Researcher: The target is TsaE, the tRNA (adenosine(37)-N6)-threonylcarbamoyltransferase complex ATPase subunit type 1, from 16SrIV.

Target sequence: MIKKSNKIINCGTKISNKTSETKKEGFSFMEKIKNNKKYKNKNIIILLEGCVGSGKTIFAKGIGKNLNIKQNINSPTFVLSKIYKTKNRKLYHLDLYRYISSNTEDKTIIFLIEELLENIEKNDIILIESCKDISNLINFWNFKINFIFINEKTRNISLKEKINYE

Starting nanobody, numbered sequentially along the chain: EVQLQASGGGFVQPGGSLRLSCAASGSAINALFMGWFRQAPGKEREFVSAILMVGRGTSYYADSVKGRFTISRDNSKNTVYLQMNSLRAEDTATYYCAPWNPLTGRGDYDYWGQGTQVTVSS

Co-folded model of the target and the binder:
Amino acid sequence: MIKKSNKIINCGTKISNKTSETKKEGFSFMEKIKNNKKYKNKNIIILLEGCVGSGKTIFAKGIGKNLNIKQNINSPTFVLSKIYKTKNRKLYHLDLYRYISSNTEDKTIIFLIEELLENIEKNDIILIESCKDISNLINFWNFKINFIFINEKTRNISLKEKINYE
Amino acid sequence: EVQLQASGGGFVQPGGSLRLSCAASGSAINALFMGWFRQAPGKEREFVSAILMVGRGTSYYADSVKGRFTISRDNSKNTVYLQMNSLRAEDTATYYCAPWNPLTGRGDYDYWGQGTQVTVSS
């Protein structure tokens, strides 16, 4: 019996030369997801990976704009997470930077994420910012977006999609 | 006006009960976890209890209050409660509510309000 295995697809790389372009990329990304039938009525877990100031939160603001979130989306670094409600879904915005940097044990982070996953509803979006690759700590994620400094104003934004069979 | 308004404190005899309320507004409504903290004069602020604001609402307690205090919530009112039973002199403190970070055990300094005084004395 042949097992289907999960597949990670490289969806391309974009160059952003200013914050408004990064925000537009977040908006466009969310628009494509909303128009994709495979994610209809499903939870979506999005990993934003990159150093401080690399554009993760600006990208998140673009996602929020696409979802018509009126509140100013700021990094939840001190409180770990913030919840933003829309008409038909919630956006959970988590920032793991301080915890990964502070030697917080992986099992504590895994426990927190599993607790959250047990409490989310269909159509909810989980957006996790981190400074390193956490894809091996989370069993289920859909998109990973990497933000790399090229220079003061320019970022490399690369997108991977995980195809979860089953 | 204040994003987190704690109330319900008072003067009570040992063994008595009080119920604290924390009404959230503004950005505090968006917190994933809400917590109760207390600070006695001359001491550091310490964690008392916290609750997950979504789903079934998992609750967390400091060892010193387990079995005596119960945290609960009413999301329709954006309010968190702390039922304090079997109160002791060492529970005397100013009680505060704030978003809670389970990874550090700390509250969010941007939301600290004035708190509510609980005094347990005969």

Modeller: All structures here are computed models of target and binder, and the binding outcomes are predictions from them, not measurements.

Researcher: Is the L103D variant predicted to bind more strongly or more weakly?

Modeller: More weakly. The replacement puts a carboxylate in place of a hydrophobic side chain in the binder's CDR3. Neither version settles into a reliable position on the target, so contacts cannot explain the drop.

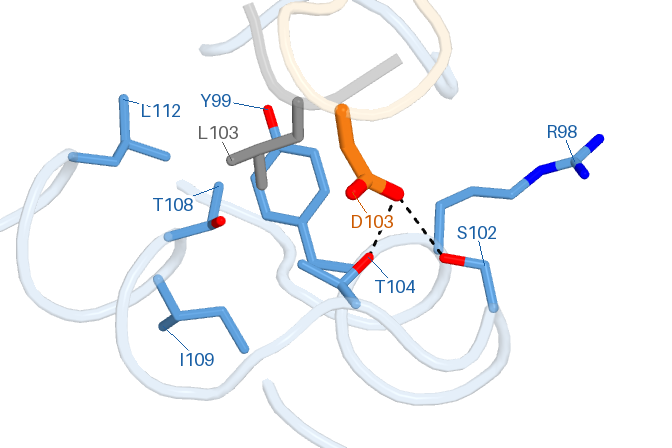
L103D near target Tyr99, Ile109 and Leu112, with the old side chain gray, the new one orange and target residues blue. The close-ups each come from a single predicted structure, whose polar contacts are dashed; some don't hold up in repeat predictions, and the text doesn't count them.

Researcher: Is L32R, in CDR1, expected to increase affinity?

Modeller: No, a decrease is expected. Again the placement is uncertain both before and after. A long, charged side chain may be a poor substitute for leucine here, but no contact confirms that.

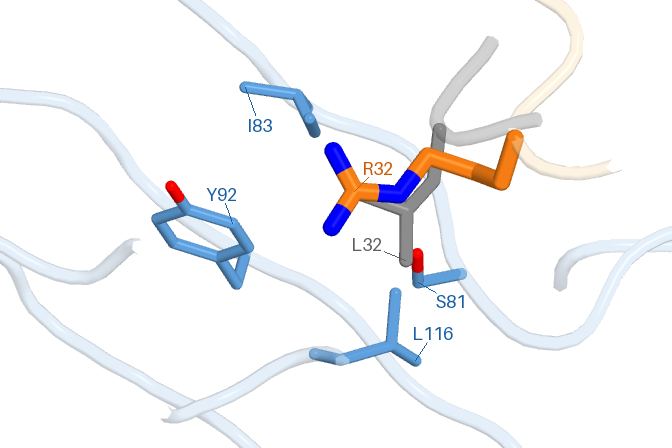
L32R with target Ser81, Ile83, Tyr92 and Leu116.

Researcher: Would P102R be a step backward?

Modeller: No, it is a predicted step forward, and the complex now takes a credible shape. Arg102, in CDR3, lies against target Leu112 and forms a salt bridge with Glu115. Arginine plausibly suits this helix because its hydrocarbon stem can cover the leucine while its charged tip reaches the glutamate. This variant becomes the best design so far.

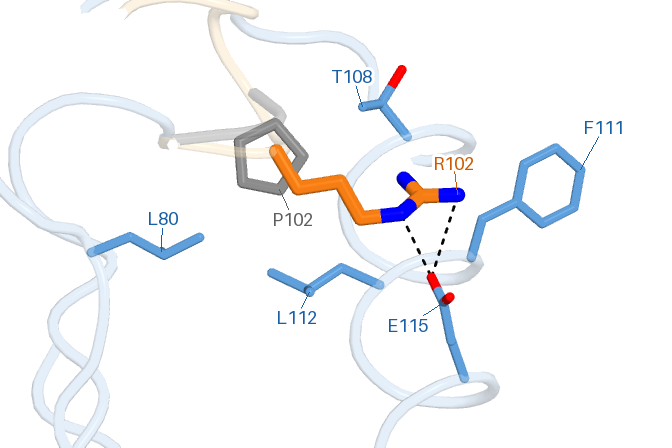
P102R with target Leu80, Leu112 and Glu115.

Researcher: With Arg102 in place, how do you rate L103A: positive, negative or null for affinity?

Modeller: Strongly negative, by prediction. The binder's Leu103 nestles among target Leu80, Tyr99, Thr108, Ile109 and Leu112, a largely hydrophobic patch. With alanine, the model loses its defined binding arrangement. A methyl group is probably too small to fill that space.

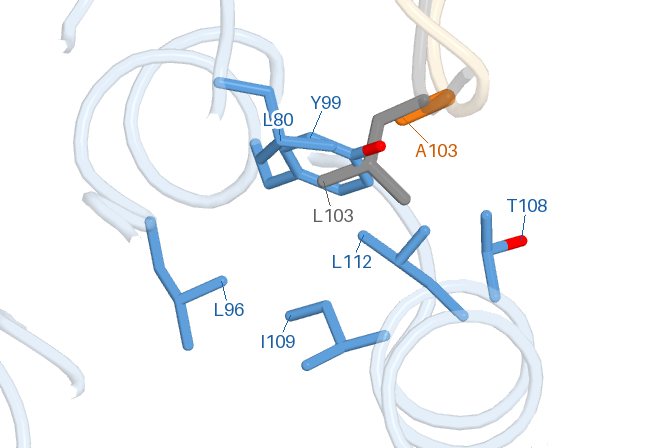
L103A with target Leu80, Tyr99, Thr108, Ile109 and Leu112.

Researcher: Stronger or weaker for N101H?

Modeller: Much weaker in the model. Asn101 in CDR3 rests against target Leu80 and Tyr99 and hydrogen-bonds to the tyrosine. The histidine variant cannot be placed with confidence. Histidine can hydrogen-bond too, but its ring may not fit where the compact amide does.

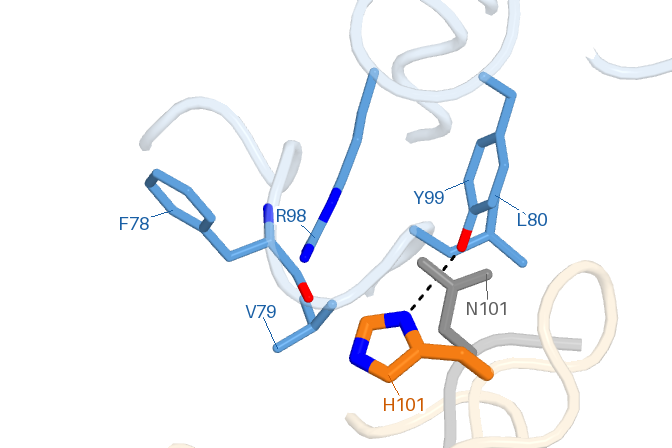
N101H with target Phe78, Leu80 and Tyr99.

Researcher: Should we expect R56Y to raise affinity?

Modeller: No, essentially no change is expected. Arg56 in CDR2 has a salt bridge with target Glu118 and a backbone hydrogen bond to Asn119. Tyrosine gives up the bridge but keeps the backbone bond, while the binder's Thr58 gains packing against Glu115. Either the bridge is worth little or the new contact offsets its loss. Arg56 stays.

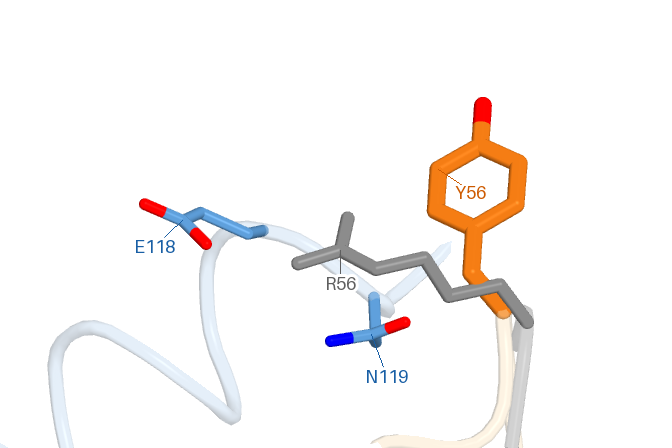
R56Y with target Glu118 and Asn119.

Researcher: Does F33L set the binder back?

Modeller: Yes, predicted binding worsens sharply. Phe33 in CDR1 presses against target Leu112, and with leucine there the complex is no longer well defined. Both side chains are hydrophobic, so the reach or flat face of the ring seems to matter.

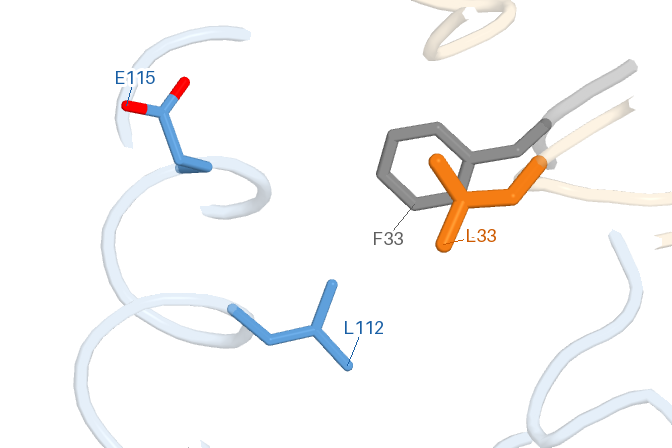
F33L with target Leu112 and Glu115.

Researcher: Positive, negative or null for L103S?

Modeller: Most likely negative, and by a lot. No dependable arrangement remains once serine replaces the leucine that contacts target Leu80, Tyr99, Ile109 and Leu112. Aspartate, alanine and serine all do worse than leucine here, which suggests that this patch needs nonpolar bulk.

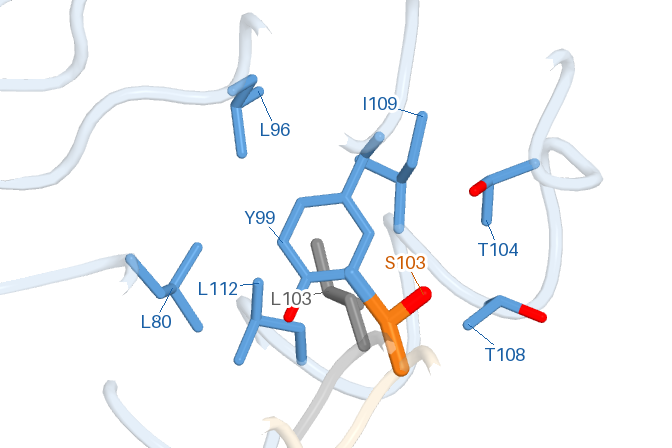
L103S with target Leu80, Tyr99, Ile109 and Leu112.

Researcher: Which word fits the N101Y variant's binding, stronger or weaker?

Modeller: Weaker, with a large predicted loss. Asparagine's contacts with target Leu80 and Tyr99 give way to an uncertain placement. Tyrosine, like histidine, brings a ring with hydrogen-bonding ability, so the likely problem for both is size or geometry.

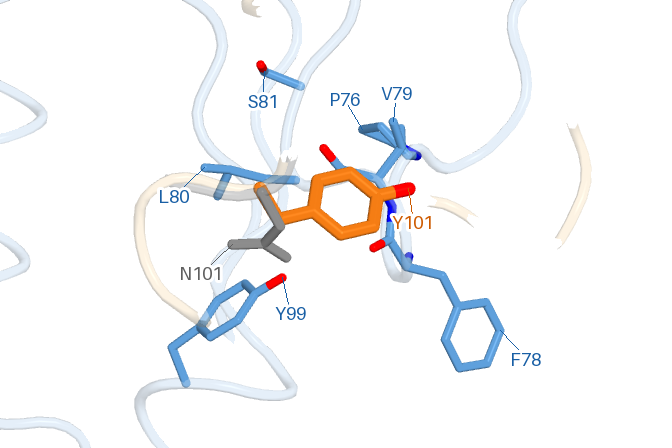
N101Y laid onto the earlier design's pose, with target Val79, Leu80 and Tyr99.

Researcher: Is affinity expected to go up with L52N?

Modeller: No, a steep fall is expected. Leu52 in CDR2 leans on target Asn119, and the asparagine variant finds no convincing way to sit on the target. A polar neighbour evidently need not call for a polar partner. Leucine may supply a close-fitting surface or support its own loop, though this one contact hardly explains so large a loss.

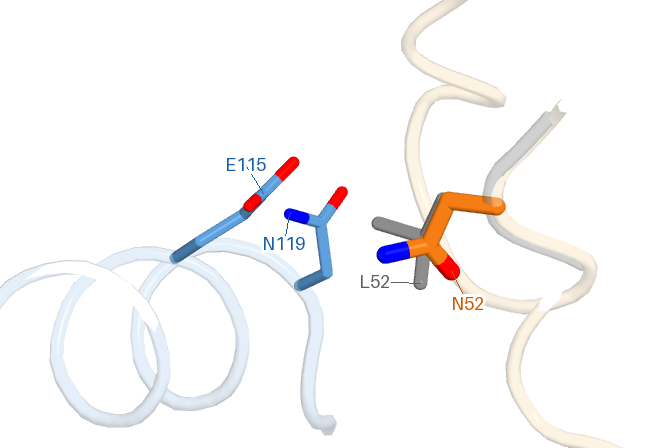
L52N laid onto the earlier design's pose, with target Glu115 and Asn119.

Researcher: Would T58P be a move in the wrong direction?

Modeller: No, the prediction improves. Thr58 in CDR2 only grazes target Glu115, whereas proline sits against Asn119. Its ring offers a compact packing surface and restricts the backbone, which may steady CDR2 beside the target helix. P102R/T58P is now the best design so far.

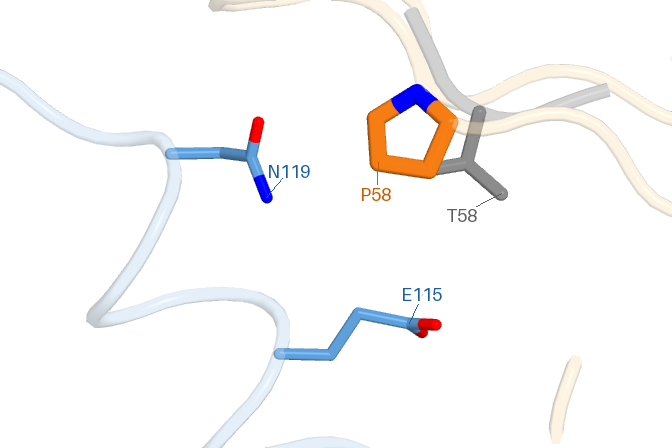
T58P with target Glu115 and Asn119.

Researcher: On that design, how does L32H rate for affinity?

Modeller: Very negative, according to the prediction. Leu32 in CDR1 fits against target Ser81, Ile83 and Tyr92 on the strands and Leu116 on a helix. With histidine, the docking becomes unreliable. A polar, flat ring probably matches this mostly nonpolar site poorly.

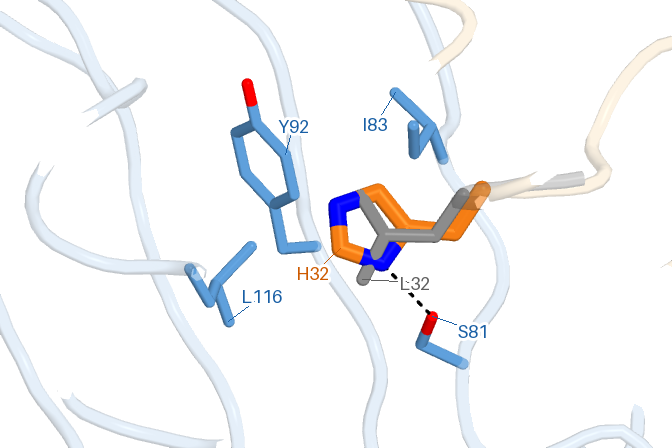
L32H with target Ser81, Ile83, Tyr92 and Leu116.

Researcher: And L32F, stronger or weaker?

Modeller: Far weaker, as modelled. Leucine's fit against target Ser81, Ile83, Tyr92 and Leu116 again gives way to an ill-defined complex. Phenylalanine is thoroughly hydrophobic, so that property alone is not enough. The site appears to select for size and shape as well.

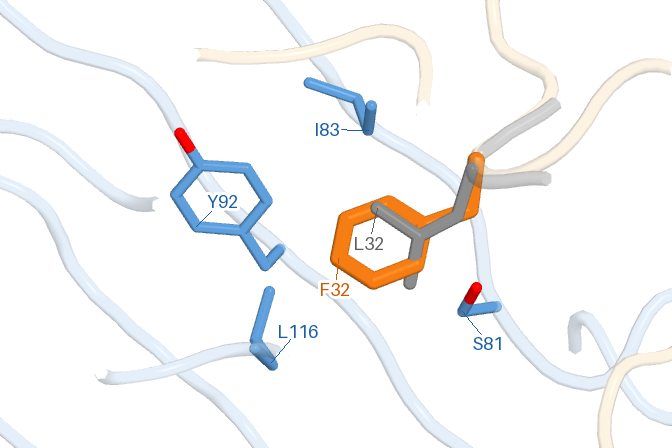
L32F with target Ser81, Ile83, Tyr92 and Leu116.

Researcher: Is G107I expected to increase affinity?

Modeller: Yes, a large increase is expected. Yet neither glycine nor isoleucine at this CDR3 position keeps a lasting contact with the target. The changes appear elsewhere. The binder's Asn30 gains a hydrogen bond to the backbone of target Ile83 and packs against Tyr84, and the binder's Asp108 gains a hydrogen bond to the backbone of target Leu80. Meanwhile, the binder's Asn101 loses its packing on Tyr99.

The benefit looks indirect: exchanging flexible glycine for a branched residue may shape CDR3 so that the binder seats better along the target's backbone. The replacement is carried into the best design so far.

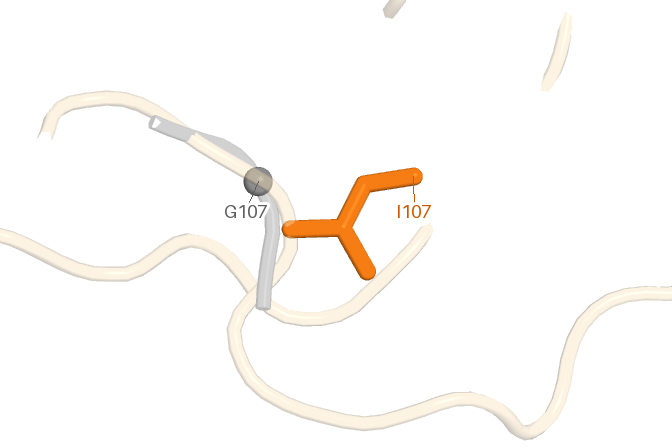
G107I, with no target residue close enough to be drawn.

Researcher: With Ile107 included, would L32N be a step backward?

Modeller: Yes, a big one in predicted binding. Leu32 here touches target Ser81, Tyr92 and Leu116, and the asparagine variant has no trustworthy placement. Asparagine is close to leucine in size but polar. Taken with arginine, histidine and phenylalanine, that suggests the site wants both leucine's shape and its nonpolar character.

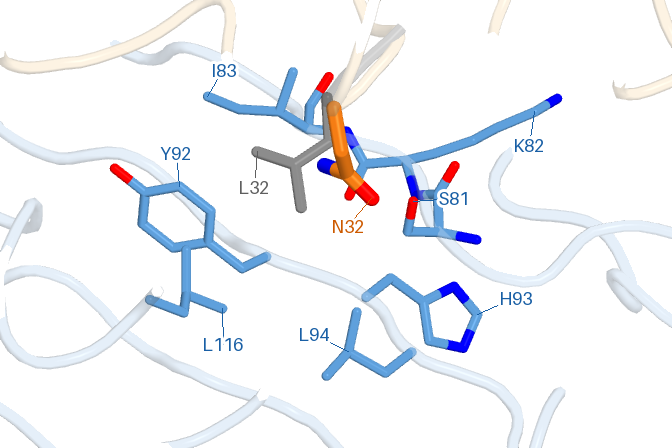
L32N laid onto the earlier design's pose, with target Ser81, Ile83, Tyr92 and Leu116.

Researcher: Rate T104L as positive, negative or null.

Modeller: Most likely negative, and heavily so. The binder's Thr104, in CDR3, rests on target Tyr99. With leucine, the model no longer settles on a clear complex. The longer side chain may crowd the tyrosine, or the loop may depend on threonine's hydroxyl and branching.

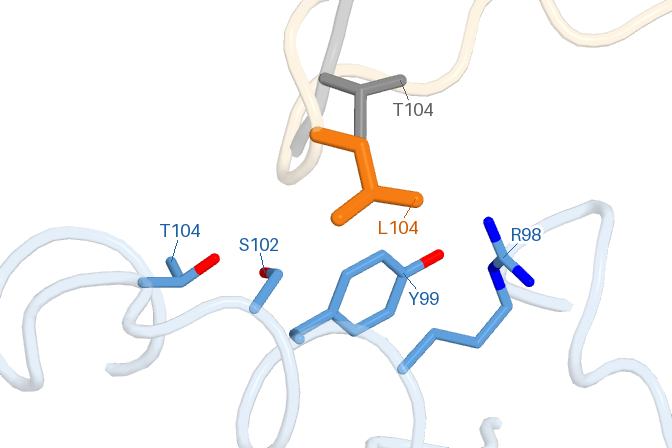
T104L with target Arg98, Tyr99 and Ser102.

Researcher: Does T104Y make binding stronger or weaker?

Modeller: Much weaker, by prediction. Threonine's contact with target Tyr99 is not replaced by any dependable ring stacking, and the whole placement becomes uncertain. Tyrosine has a hydroxyl and leucine does not, but both are larger than threonine, so excess bulk is a plausible shared cause.

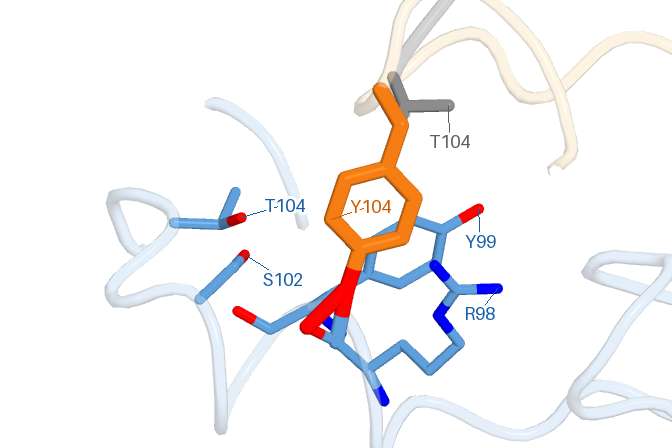
T104Y with target Arg98, Tyr99 and Ser102.

Researcher: Where does that leave the design?

Modeller: The best overall is T58P/P102R/G107I. It is predicted to bind far better than the starting nanobody, though confidence in its interface is only moderate.

Its sequence is: EVQLQASGGGFVQPGGSLRLSCAASGSAINALFMGWFRQAPGKEREFVSAILMVGRGPSYYADSVKGRFTISRDNSKNTVYLQMNSLRAEDTATYYCAPWNRLTGRIDYDYWGQGTQVTVSS

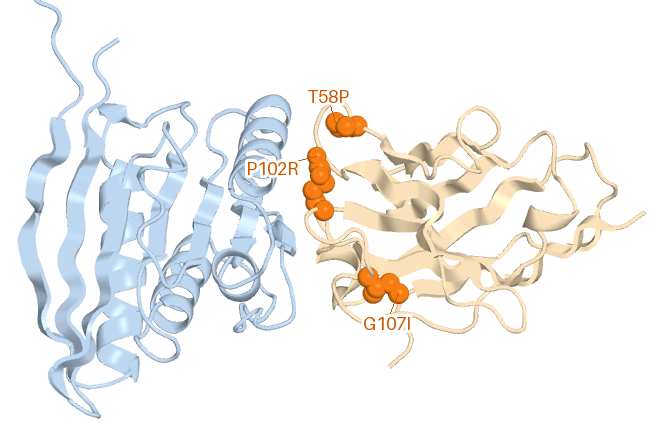
The final complex, with the target pale blue, the binder pale orange and the side chains that differ from the start as orange spheres.

Researcher: What does this target want from a binder?

Modeller: The predictions favor closely fitted hydrophobic side chains. On the binder, that means Leu103 in the patch formed by target Leu80, Tyr99, Thr108, Ile109 and Leu112, Leu32 against target Tyr92 and Leu116, and aromatic Phe33 on target Leu112. Beside target Tyr99, they favor the compact polar residues Asn101, which hydrogen-bonds to it, and Thr104.

Along the helix, they favor the binder's Arg102 pairing with target Glu115, and its Leu52 and Pro58 against target Asn119. The binder's Tyr60 also hydrogen-bonds to Glu115, while its Asn30 and Asp108 bond to the target backbone at Ile83, Leu80 and Ser81, though none of these three is varied here. Binder position 107 does better with isoleucine than glycine, apparently by shaping the loop, and position 56 accepts either arginine or tyrosine.

The replacements to avoid, on these predictions, are small or polar residues at binder position 103, polar or aromatic ones at 32, leucine at 33, asparagine at 52, and bulkier side chains at 101 or 104.